Editing a minibinder against a chalcone isomerase family protein

The starting design was a 66-residue helical minibinder set against a chalcone isomerase family protein from Catenovulum sediminis. All structures and binding effects here were predicted by computer, and none is an experimental finding.

Target sequence: MKLLLIFLSIFCLSIGQAEENAKTLTTDTHPEKFWQFVQPTGRAQLKVLFWQVYDAWYYQTNSQQALRLRYLRDFSKNELIKETLQQWKRMELYTDSHQKWLDQLVYIWPDISAGDELTLLIDAQASSYFFYNNQLIGSISAQNFGQDFLMIWLGEEAEYPDVRDQLLGHKSK

Starting binder: SPLELWKALSKEEKRMFEVQKKLYEKVKRELKKRGVSEEKLEKLEERFKDYFSYQMSAIVAEKEGQ

Structure prediction before any mutation:
């Protein structure tokens, strides 16, 4: 009787440890699946006048953040890079480091077709990973890149404050 | 495309169109209250989309001609 209970306890602990390890492994080693395991903090759609541009989801845990964009229109990678540069300049964040990151993004980002997704994941070590339609396409390990990129949507100077507030989980009009 | 035109606008020009869009939404709500049909409201909206696109295009063309 005692020996059977001891084996069951060890077996249950091993199953629990294996399940927790598998969940951690999926999140940390397969960041492309992060948004399958984390509830979004918020969701928004960017509209410009009458035209819908993208859907967005923001995800956060204690140590990780993700921004998932589903584009509703076509964009070239050059348009995405130009927009990023203009946003960082508008926010007075643009430096030589930002230019080096833009030069890297030229080799990471694809052209976007309507329906495509581009996702940023910032891991616990502040490394940034980009996913195109759930496939890893590149990374930037610089500690400040991910937060400076997220500030475009989530910062106090975000161009679209209603989108920011929705992504942060605040009620919007 | 209208988004390419939008990106070429200054901050002040963008604000001008946003103000006009808000005014349009107010007018649309008043027309709804007065019983204007959804079909007529849809036609009105298409005319405003074309007008906004035309005005943005004219502004961008003026900048490129300078």
């Amino acid at each position: 009787m005692k020996l059977l209970l001891i084996f069951l306890s060890i077996f249950c602990l091993s199953i629990g440890q294996a399940e927790e390890n598998a969940k951690t492994l999926t999140t940390d080693t397969h960041p492309e699946k992060f948004w399958q395991f984390v509830q979004p903090t918020g969701r928004a759609q960017l509209k410009v006048l009458f035209w819908q541009v993208y859907d967005a989801w923001y995800y956060q845990t204690n140590s990780q953040q993700a921004l998932r964009l589903r584009y509703l229109r076509d964009f070239s990678k050059n348009e995405l890079i130009k927009e990023t540069l203009q946003q960082w300049k508008r926010m007075e964040l643009y430096t030589d480091s930002h230019q080096k990151w833009l030069d890297q993004l030229v080799y990471i980002w694809p052209d976007i077709s309507a329906g495509d997704e581009l996702t940023l994941l910032i891991d616990a070590q502040a490394s940034s990973y980009f996913f195109y339609n759930n496939q890893l396409i590149g990374s930037i390990s610089a500690q400040n890149f991910g937060q400076d990129f997220l500030m475009i949507w989530l910062g106090e100077e975000a161009e679209y404050p209603d989108v920011r507030d929705q992504l942060l989980g605040h009620k919007s009009k | 495309s209208p988004l390419e035109l939008w990106k070429a606008l200054s901050k002040e020009e963008k604000r001008m169109f946003e103000v006009q869009k808000k005014l349009y939404e107010k007018v649309k709500r008043e027309l709804k209250k007065r019983g204007v049909s959804e079909e007529k409201l849809e036609k009105l909206e298409e005319r405003f989309k074309d007008y906004f696109s035309y005005q943005m295009s004219a502004i961008v063309a003026e900048k490129e001609g300078q």

The binder's three helices gathered around a greasy stretch of the target made of Val48, Leu49, Phe50 and Trp51. Helix 1 also reached target Val53, Arg73, Phe75 and Tyr160, and passed close to the acidic Glu79. Helix 2 lay against target Leu49 and Phe50 and formed a salt bridge with Glu159, while helix 3 covered target Leu49, Phe50 and Trp51. Each round edited the binder, starting from the running best.

Round 1. Lys21 to Tyr changed a helix 2 residue that lay against target Leu49 and Phe50 and hydrogen-bonded to the Leu49 backbone. The variant was predicted to bind far more strongly than the running best, and replaced it. Tyr21 kept those contacts and added a hydrogen bond to target Lys47. Its ring probably suited the greasy loop better than a flexible, charged chain, while its hydroxyl could still make polar contacts.

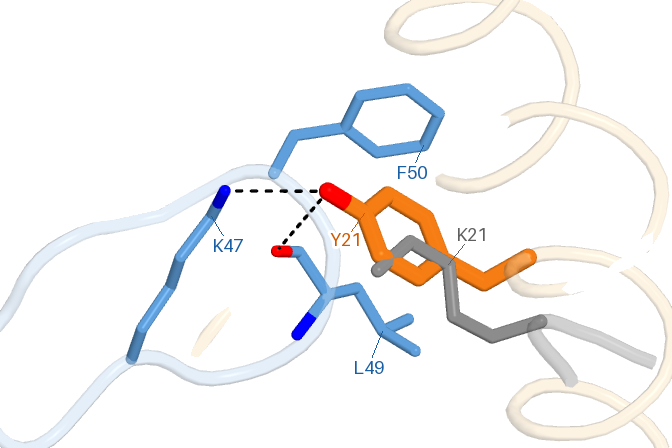
Lys21 to Tyr beside target Lys47, Leu49 and Phe50, with the old side chain gray, the new one orange and target residues blue. Throughout, dashed lines are the polar contacts of just the one model drawn; only those that persist from model to model count as bonds in the text.

Round 2. Leu3 to Ile, Glu4 to Leu and Lys7 to Ala came together in helix 1. Leu3 had touched target Val48, Val53 and Phe75, Glu4 had sat near target Glu79, and Lys7 had formed salt bridges with target Glu83 and Glu159. With these edits in place, the binder outperformed the running best in the prediction, and all were carried forward. Ile3 traded target Val48 for Trp51 and Arg73, Leu4 rested on target Glu79, and Ala7 gave up the salt bridges. Binder Trp6 regained a hydrogen bond to target Tyr160. Relief of acid-to-acid repulsion plausibly helped, but no edit was isolated.

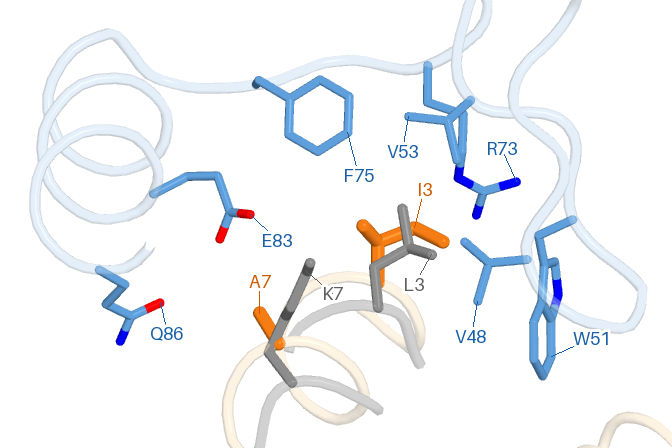
Leu3 to Ile and Lys7 to Ala, with target Val48, Trp51, Val53, Arg73, Phe75, Glu83 and Gln86.

Round 3. Ser1 to Asp and Glu18 to Ile replaced a terminal residue with no steady target contact and a helix 2 residue that grazed target Leu49. Applied to the running best, the pair favored predicted binding, and both were kept. Asp1 formed a salt bridge with target Arg73, although it also sat near target Glu79. Ile18 remained peripheral, and binder Ile3 picked up target Val48. The salt bridge was a tempting explanation, but this round could not separate the edits.

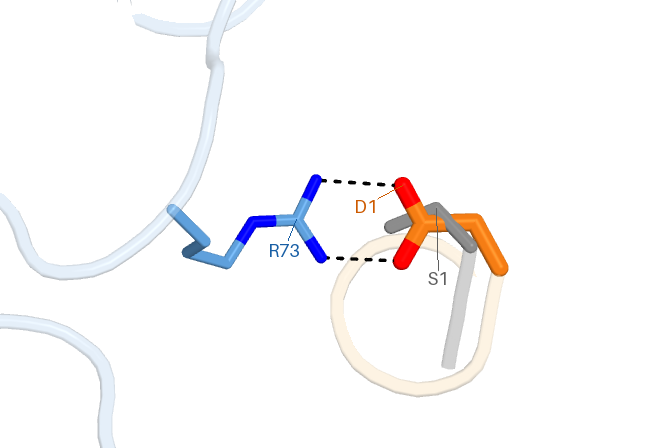
Ser1 to Asp, with target Arg73.

Round 4. Ala7 to Arg lengthened a side chain that only brushed target Glu83. Predicted affinity showed no real departure from the running best, so Ala7 stayed. Arg7 formed a salt bridge with target Glu83, leaned on Phe75 and made a backbone hydrogen bond with Gln86. The cost of desolvating and ordering a long charged chain may have cancelled those gains.

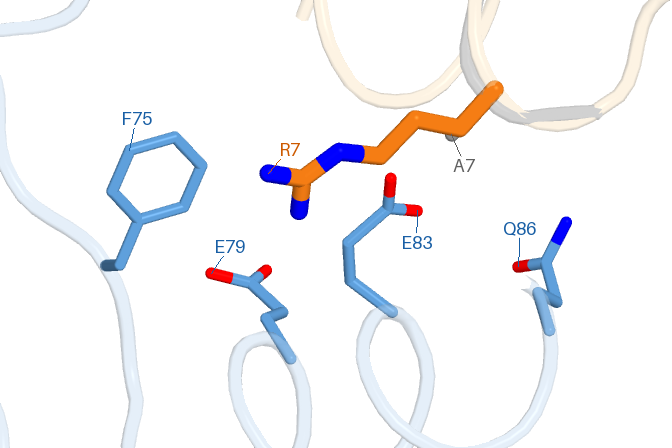
Ala7 to Arg, with target Phe75, Glu79, Glu83 and Gln86.

Round 5. Next came Ile3 to Tyr, Trp6 to Met and Tyr21 to Leu. Ile3 had nestled among target Val48, Trp51, Val53, Arg73 and Phe75. Trp6 had touched target Val48, Leu49 and Tyr160, and Tyr21 target Lys47, Leu49 and Phe50. Here predicted binding got much worse, and the edits were dropped. The binder could not be placed reliably, so there were no new contacts to interpret. Disturbing several hydrophobic anchors at once was probably too much.

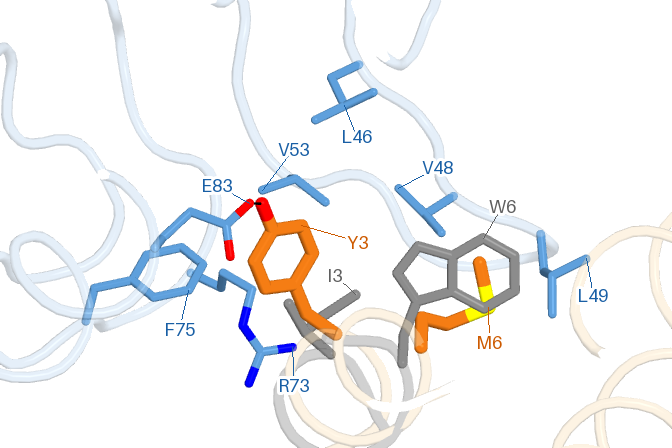
Ile3 to Tyr and Trp6 to Met, with target Leu46, Val48, Leu49, Val53, Arg73, Phe75 and Glu83.

Round 6. Lys14 to Gln, Tyr21 to Phe and Glu45 to Leu altered the salt bridge partner of target Glu159, the ring hydrogen-bonded to target Lys47 and Leu49, and a helix 3 contact with target Phe50. Versus the running best, this variant was probably a far weaker binder, and it was discarded. Phe21 and Leu45 still packed, but the tyrosine's hydrogen bonds were gone. Gln14 hardly reached target Glu159, which paired with binder Lys11 instead, and binder Phe17 left target Leu49. The lost polar contacts were likely contributors.

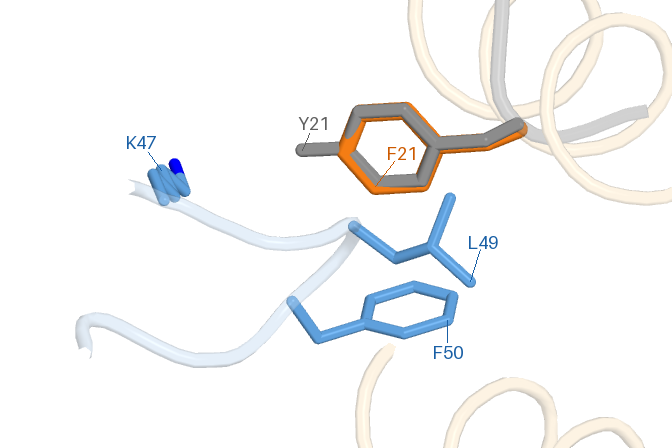
Tyr21 to Phe, with target Lys47, Leu49 and Phe50.

Round 7. Phe17 to Met and Phe48 to Ser replaced binder rings resting on target Leu49 and Phe50, respectively. The variant was expected to bind on par with the running best, which stood. Both new residues kept those partners, though binder Phe52 lost touch with target Leu49. Apparently neither position strictly needed an aromatic ring.

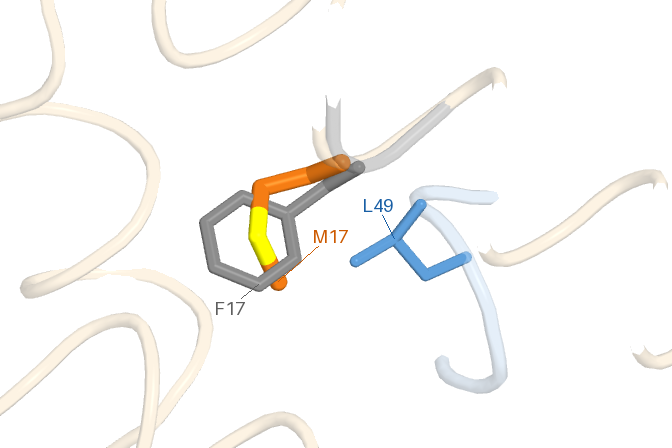
Phe17 to Met, with target Leu49.

Round 8. Tyr21 to Thr shortened the side chain that spanned target Lys47, Leu49 and Phe50. With threonine in place, the modelled binder underperformed the running best, so Tyr21 stayed. Thr21 touched only target Leu49 and made neither hydrogen bond. A hydroxyl presumably achieved little without the ring's reach and packing surface.

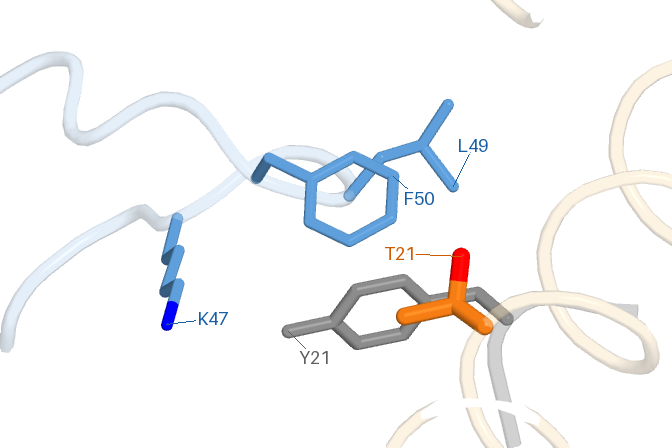
Tyr21 to Thr, with target Lys47, Leu49 and Phe50.

Round 9. Lys14 to Ser put a small polar residue where lysine had paired with target Glu159. Applied to the running best, it disfavored predicted binding and was not kept. Ser14 made no steady contact with the target. Since this edit came alone, it suggested that the salt bridge was worth having.

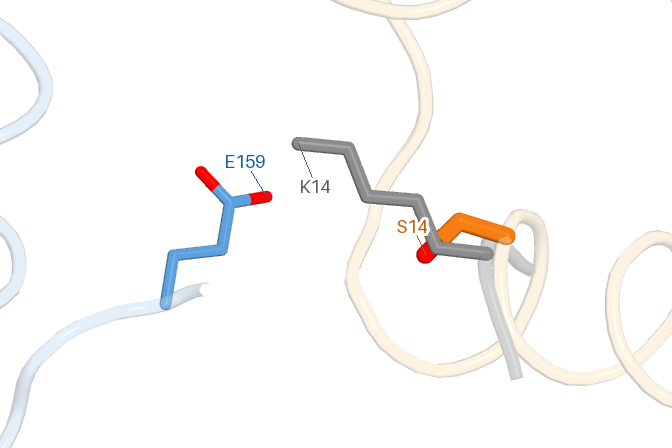
Lys14 to Ser, with target Glu159.

Round 10. Lys14 to Ile tried a branched hydrophobic residue at the same spot opposite target Glu159. Predicted affinity declined from the running best, and Lys14 remained. Ile14 only skimmed the glutamate, while binder Phe17 lost target Leu49 and binder Tyr21 lost its bond to target Lys47. Greasy bulk seemed no substitute for a positive charge.

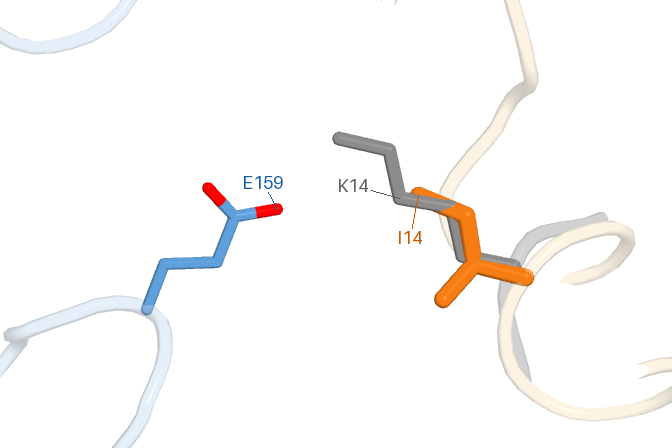
Lys14 to Ile, with target Glu159.

Round 11. Ile18 to Glu and Phe48 to Glu put acids at binder positions that had grazed target Leu49 and rested on target Phe50. Predicted binding stayed about where it was, and so did the running best. The glutamates made much the same contacts. Both positions were probably exposed enough to carry a charge, which also cast doubt on Ile18 as the source of round 3's gain.

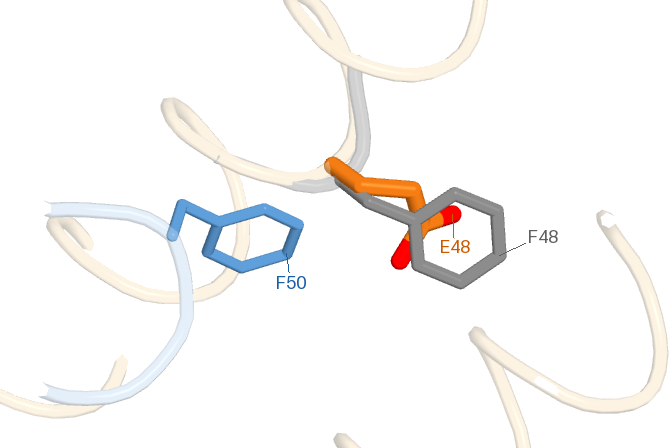
Phe48 to Glu, with target Phe50.

Round 12. This round combined Asp1 to Glu, Lys14 to Asn and Ser53 to Thr. Asp1 and Lys14 had formed salt bridges with target Arg73 and Glu159, and Ser53 had brushed target Trp51. Versus the running best, the variant was predicted to be much the weaker binder, and was set aside. Both salt bridges gave way to glancing contacts, and Thr53 stayed marginal. Binder Lys11 paired with target Glu159, again without rescuing the design. Losing Lys14 probably explained part of the drop.

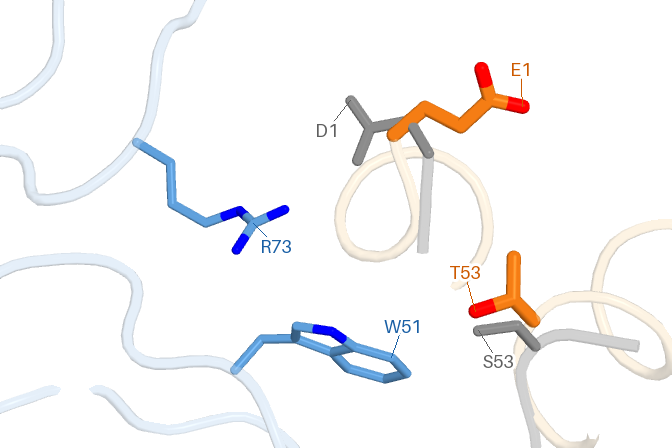
Asp1 to Glu and Ser53 to Thr, with target Trp51 and Arg73.

Round 13. Ile3 to Tyr returned, now with Lys49 to Met. Ile3 had sat in the target patch around Val53, and binder Lys49 had lain along target Phe50 and Trp51. The variant was expected to bind far more weakly than the running best, and was dropped. Met49 kept both partners, but Tyr3 lost target Trp51 and Arg73. Binder Leu4 gained target Phe75, while binder Phe17 lost target Leu49. The tyrosine may have been too bulky, though either edit could have been responsible.

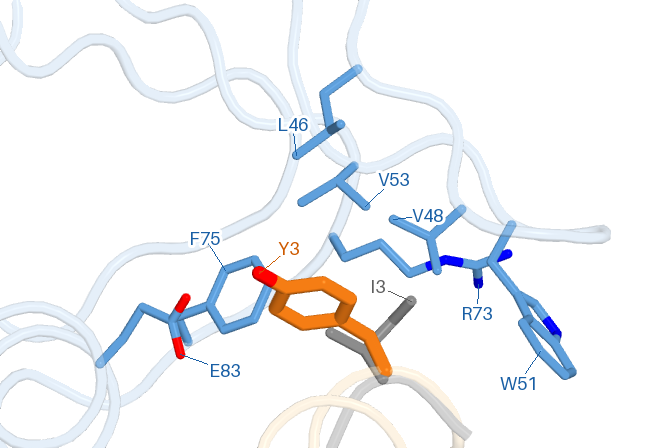
Ile3 to Tyr, with target Leu46, Val48, Trp51, Val53, Arg73, Phe75 and Glu83.

Round 14. Ile18 to Phe, Glu45 to Met and Lys49 to Tyr changed binder residues that had met target Leu49 lightly, Phe50, and both Phe50 and Trp51, respectively. With these in place, the binder was computed to fall far short of the running best, and none was kept. Phe18 packed against target Leu49, Met45 held Phe50, and Tyr49 added a hydrogen bond to Trp51. However, binder Ile3 lost target Val48 and binder Phe17 lost target Leu49, so the local gains may have come with a poorer overall fit.

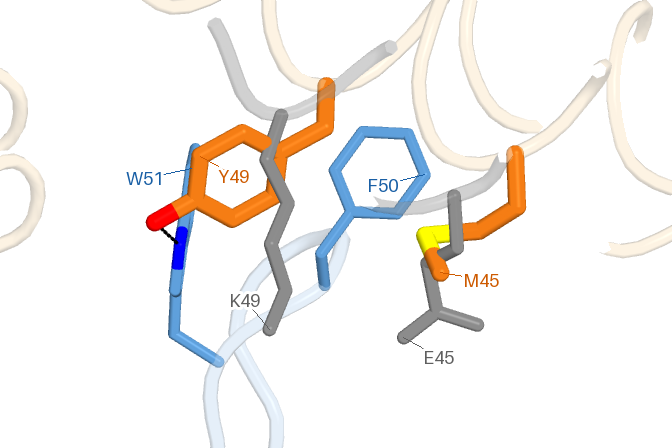
Lys49 to Tyr and Glu45 to Met, with target Phe50 and Trp51.

Round 15. Lys49 to Asn, on its own, shortened the binder side chain lying along target Phe50 and Trp51. The edit disfavored predicted binding, so the running best kept its lysine. Asn49 retained both partners and hydrogen-bonded to target Trp51, but binder Ile3, Phe17 and Tyr21 lost contacts with target Val48, Leu49 and Lys47, respectively. As methionine and tyrosine had also appeared in poorer designs, lysine's mix of long chain and charged tip may have mattered.

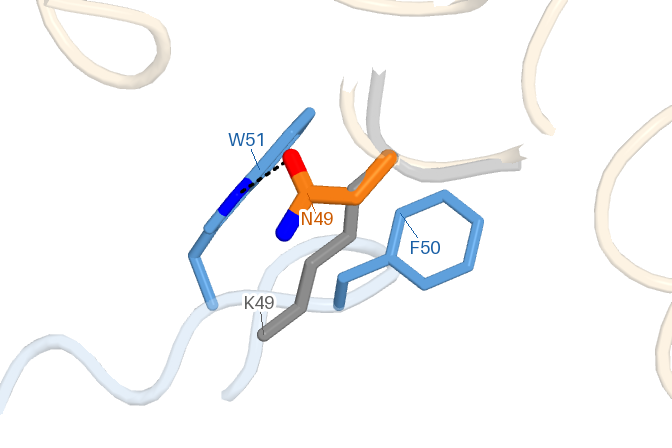
Lys49 to Asn, with target Phe50 and Trp51.

Round 16. Leu4 to Tyr and Glu45 to Met replaced residues resting on target Glu79 and Phe50, respectively. Predicted affinity declined steeply from the running best, and neither edit survived. Tyr4 added target Phe75 and a hydrogen bond to the Asp74 backbone, Met45 kept target Phe50, and binder Phe17 lost target Leu49. These contacts did not explain so large a drop. Every variant lacking Glu45 fared badly, though it was never changed alone.

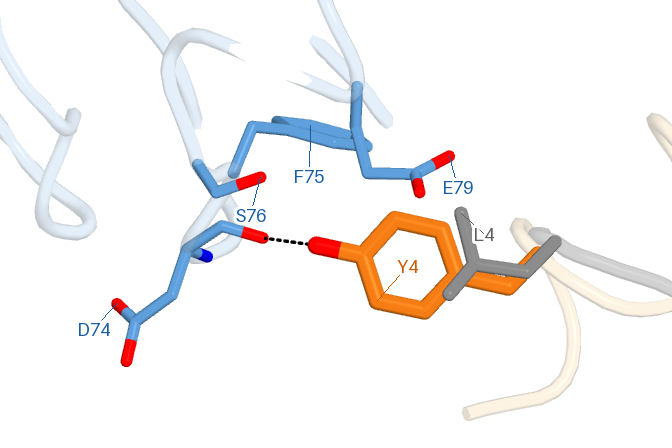
Leu4 to Tyr, with target Asp74, Phe75, Ser76 and Glu79.

Round 17. Asp1 to Gln neutralized the side chain that paired with target Arg73 and sat near target Glu79. Modelled binding stayed roughly where it was, and Asp1 was retained. Gln1 hydrogen-bonded to the target's Asp74 backbone, binder Leu4 gained target Phe75, and binder Ile3 lost target Val48 and Arg73. The salt bridge therefore looked replaceable, perhaps because nearby repulsion had offset part of its value.

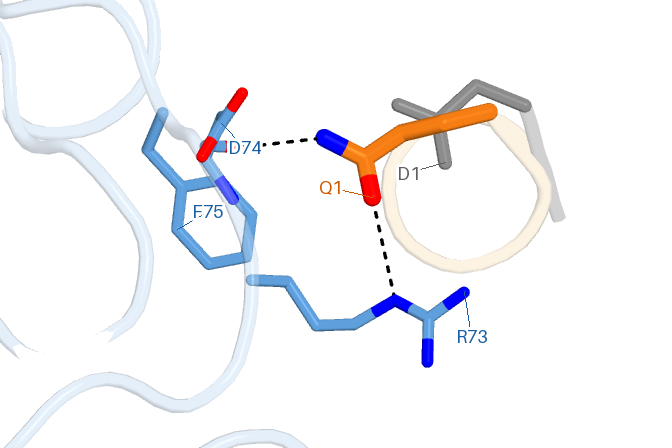
Asp1 to Gln, with target Arg73, Asp74 and Phe75.

Round 18. Phe17 to Gly removed the side chain that pressed on target Leu49. Versus the running best, the variant was probably the weaker binder, and Phe17 stayed. Gly17 scarcely met the leucine, binder Ile3 lost target Val48, and binder Tyr21 lost its bond to target Lys47. Since methionine had been tolerated, the position seemed to need hydrophobic bulk, and glycine may also have loosened the helix.

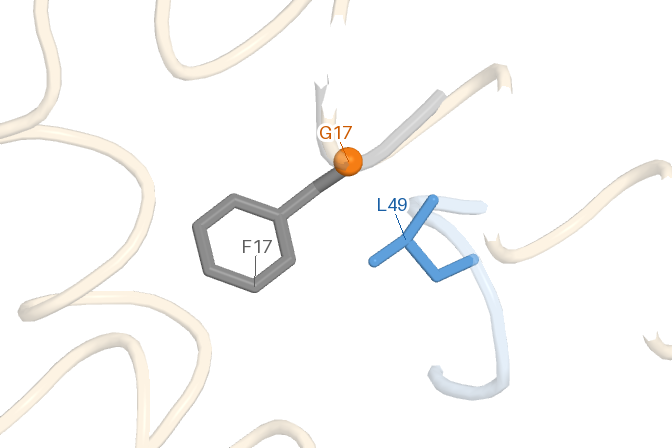
Phe17 to Gly, with target Leu49.

Round 19. Pro2 to Arg and Ile3 to Trp enlarged a residue touching target Trp51 and its neighbor in the target's Val53 patch. The variant was predicted to bind far more weakly than the running best, and was dropped. Arg2 still touched target Trp51, while Trp3 lost target Arg73 and hydrogen-bonded to Glu83. Binder Leu4 and Trp6 gained contacts, but binder Tyr21 lost target Lys47 and binder Lys49 lost target Trp51. The large ring may have shifted the binder, though the arginine's share was unknown.

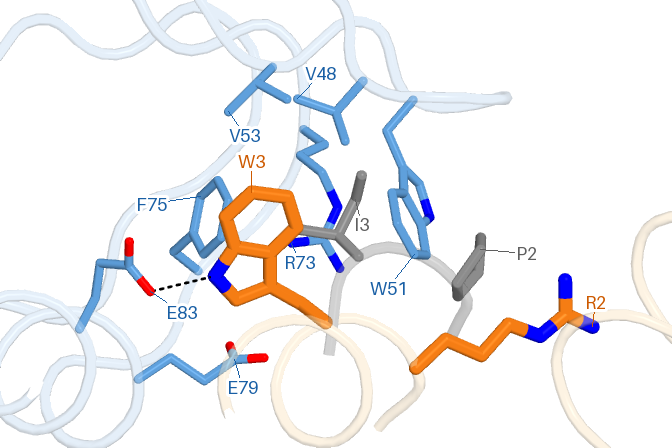
Ile3 to Trp and Pro2 to Arg, with target Val48, Trp51, Val53, Arg73, Phe75, Glu79 and Glu83.

The overall best was the round 3 design, carrying Ser1 to Asp, Leu3 to Ile, Glu4 to Leu, Lys7 to Ala, Glu18 to Ile and Lys21 to Tyr. It was predicted to bind far better than the start, with a confidently modelled interface.

Final binder: DPILLWAALSKEEKRMFIVQYKLYEKVKRELKKRGVSEEKLEKLEERFKDYFSYQMSAIVAEKEGQ

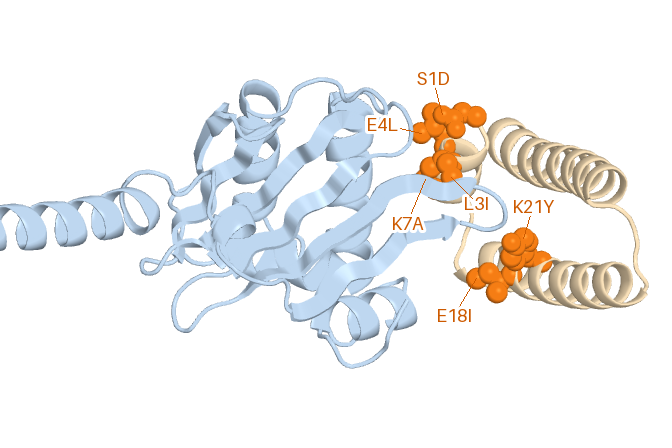
The final complex, with the target pale blue, the binder pale orange and side chains that differ from the start as orange spheres.

The predictions favored enclosing the target's Val48 to Trp51 stretch with binder Pro2, Ile3, Trp6, Phe17, Tyr21, Tyr24, Phe52 and Met56, although not all were tested. The clearest preferences were tyrosine at binder position 21, for both packing and hydrogen bonding, lysine at 14 opposite target Glu159, a sizeable hydrophobic residue at 17, and lysine at 49 along target Phe50 and Trp51. Combined edits pointed more tentatively to a compact aliphatic residue at binder position 3, leucine at 4 beside target Glu79, and keeping Glu45. Binder positions 1, 7, 18 and 48 allowed some variety. The predictions argued against uncharged replacements at 14, small residues at 17 or 21 and, less certainly, large rings at 3. They also gave no reason to chase extra hydrogen bonds that came at the expense of the existing fit.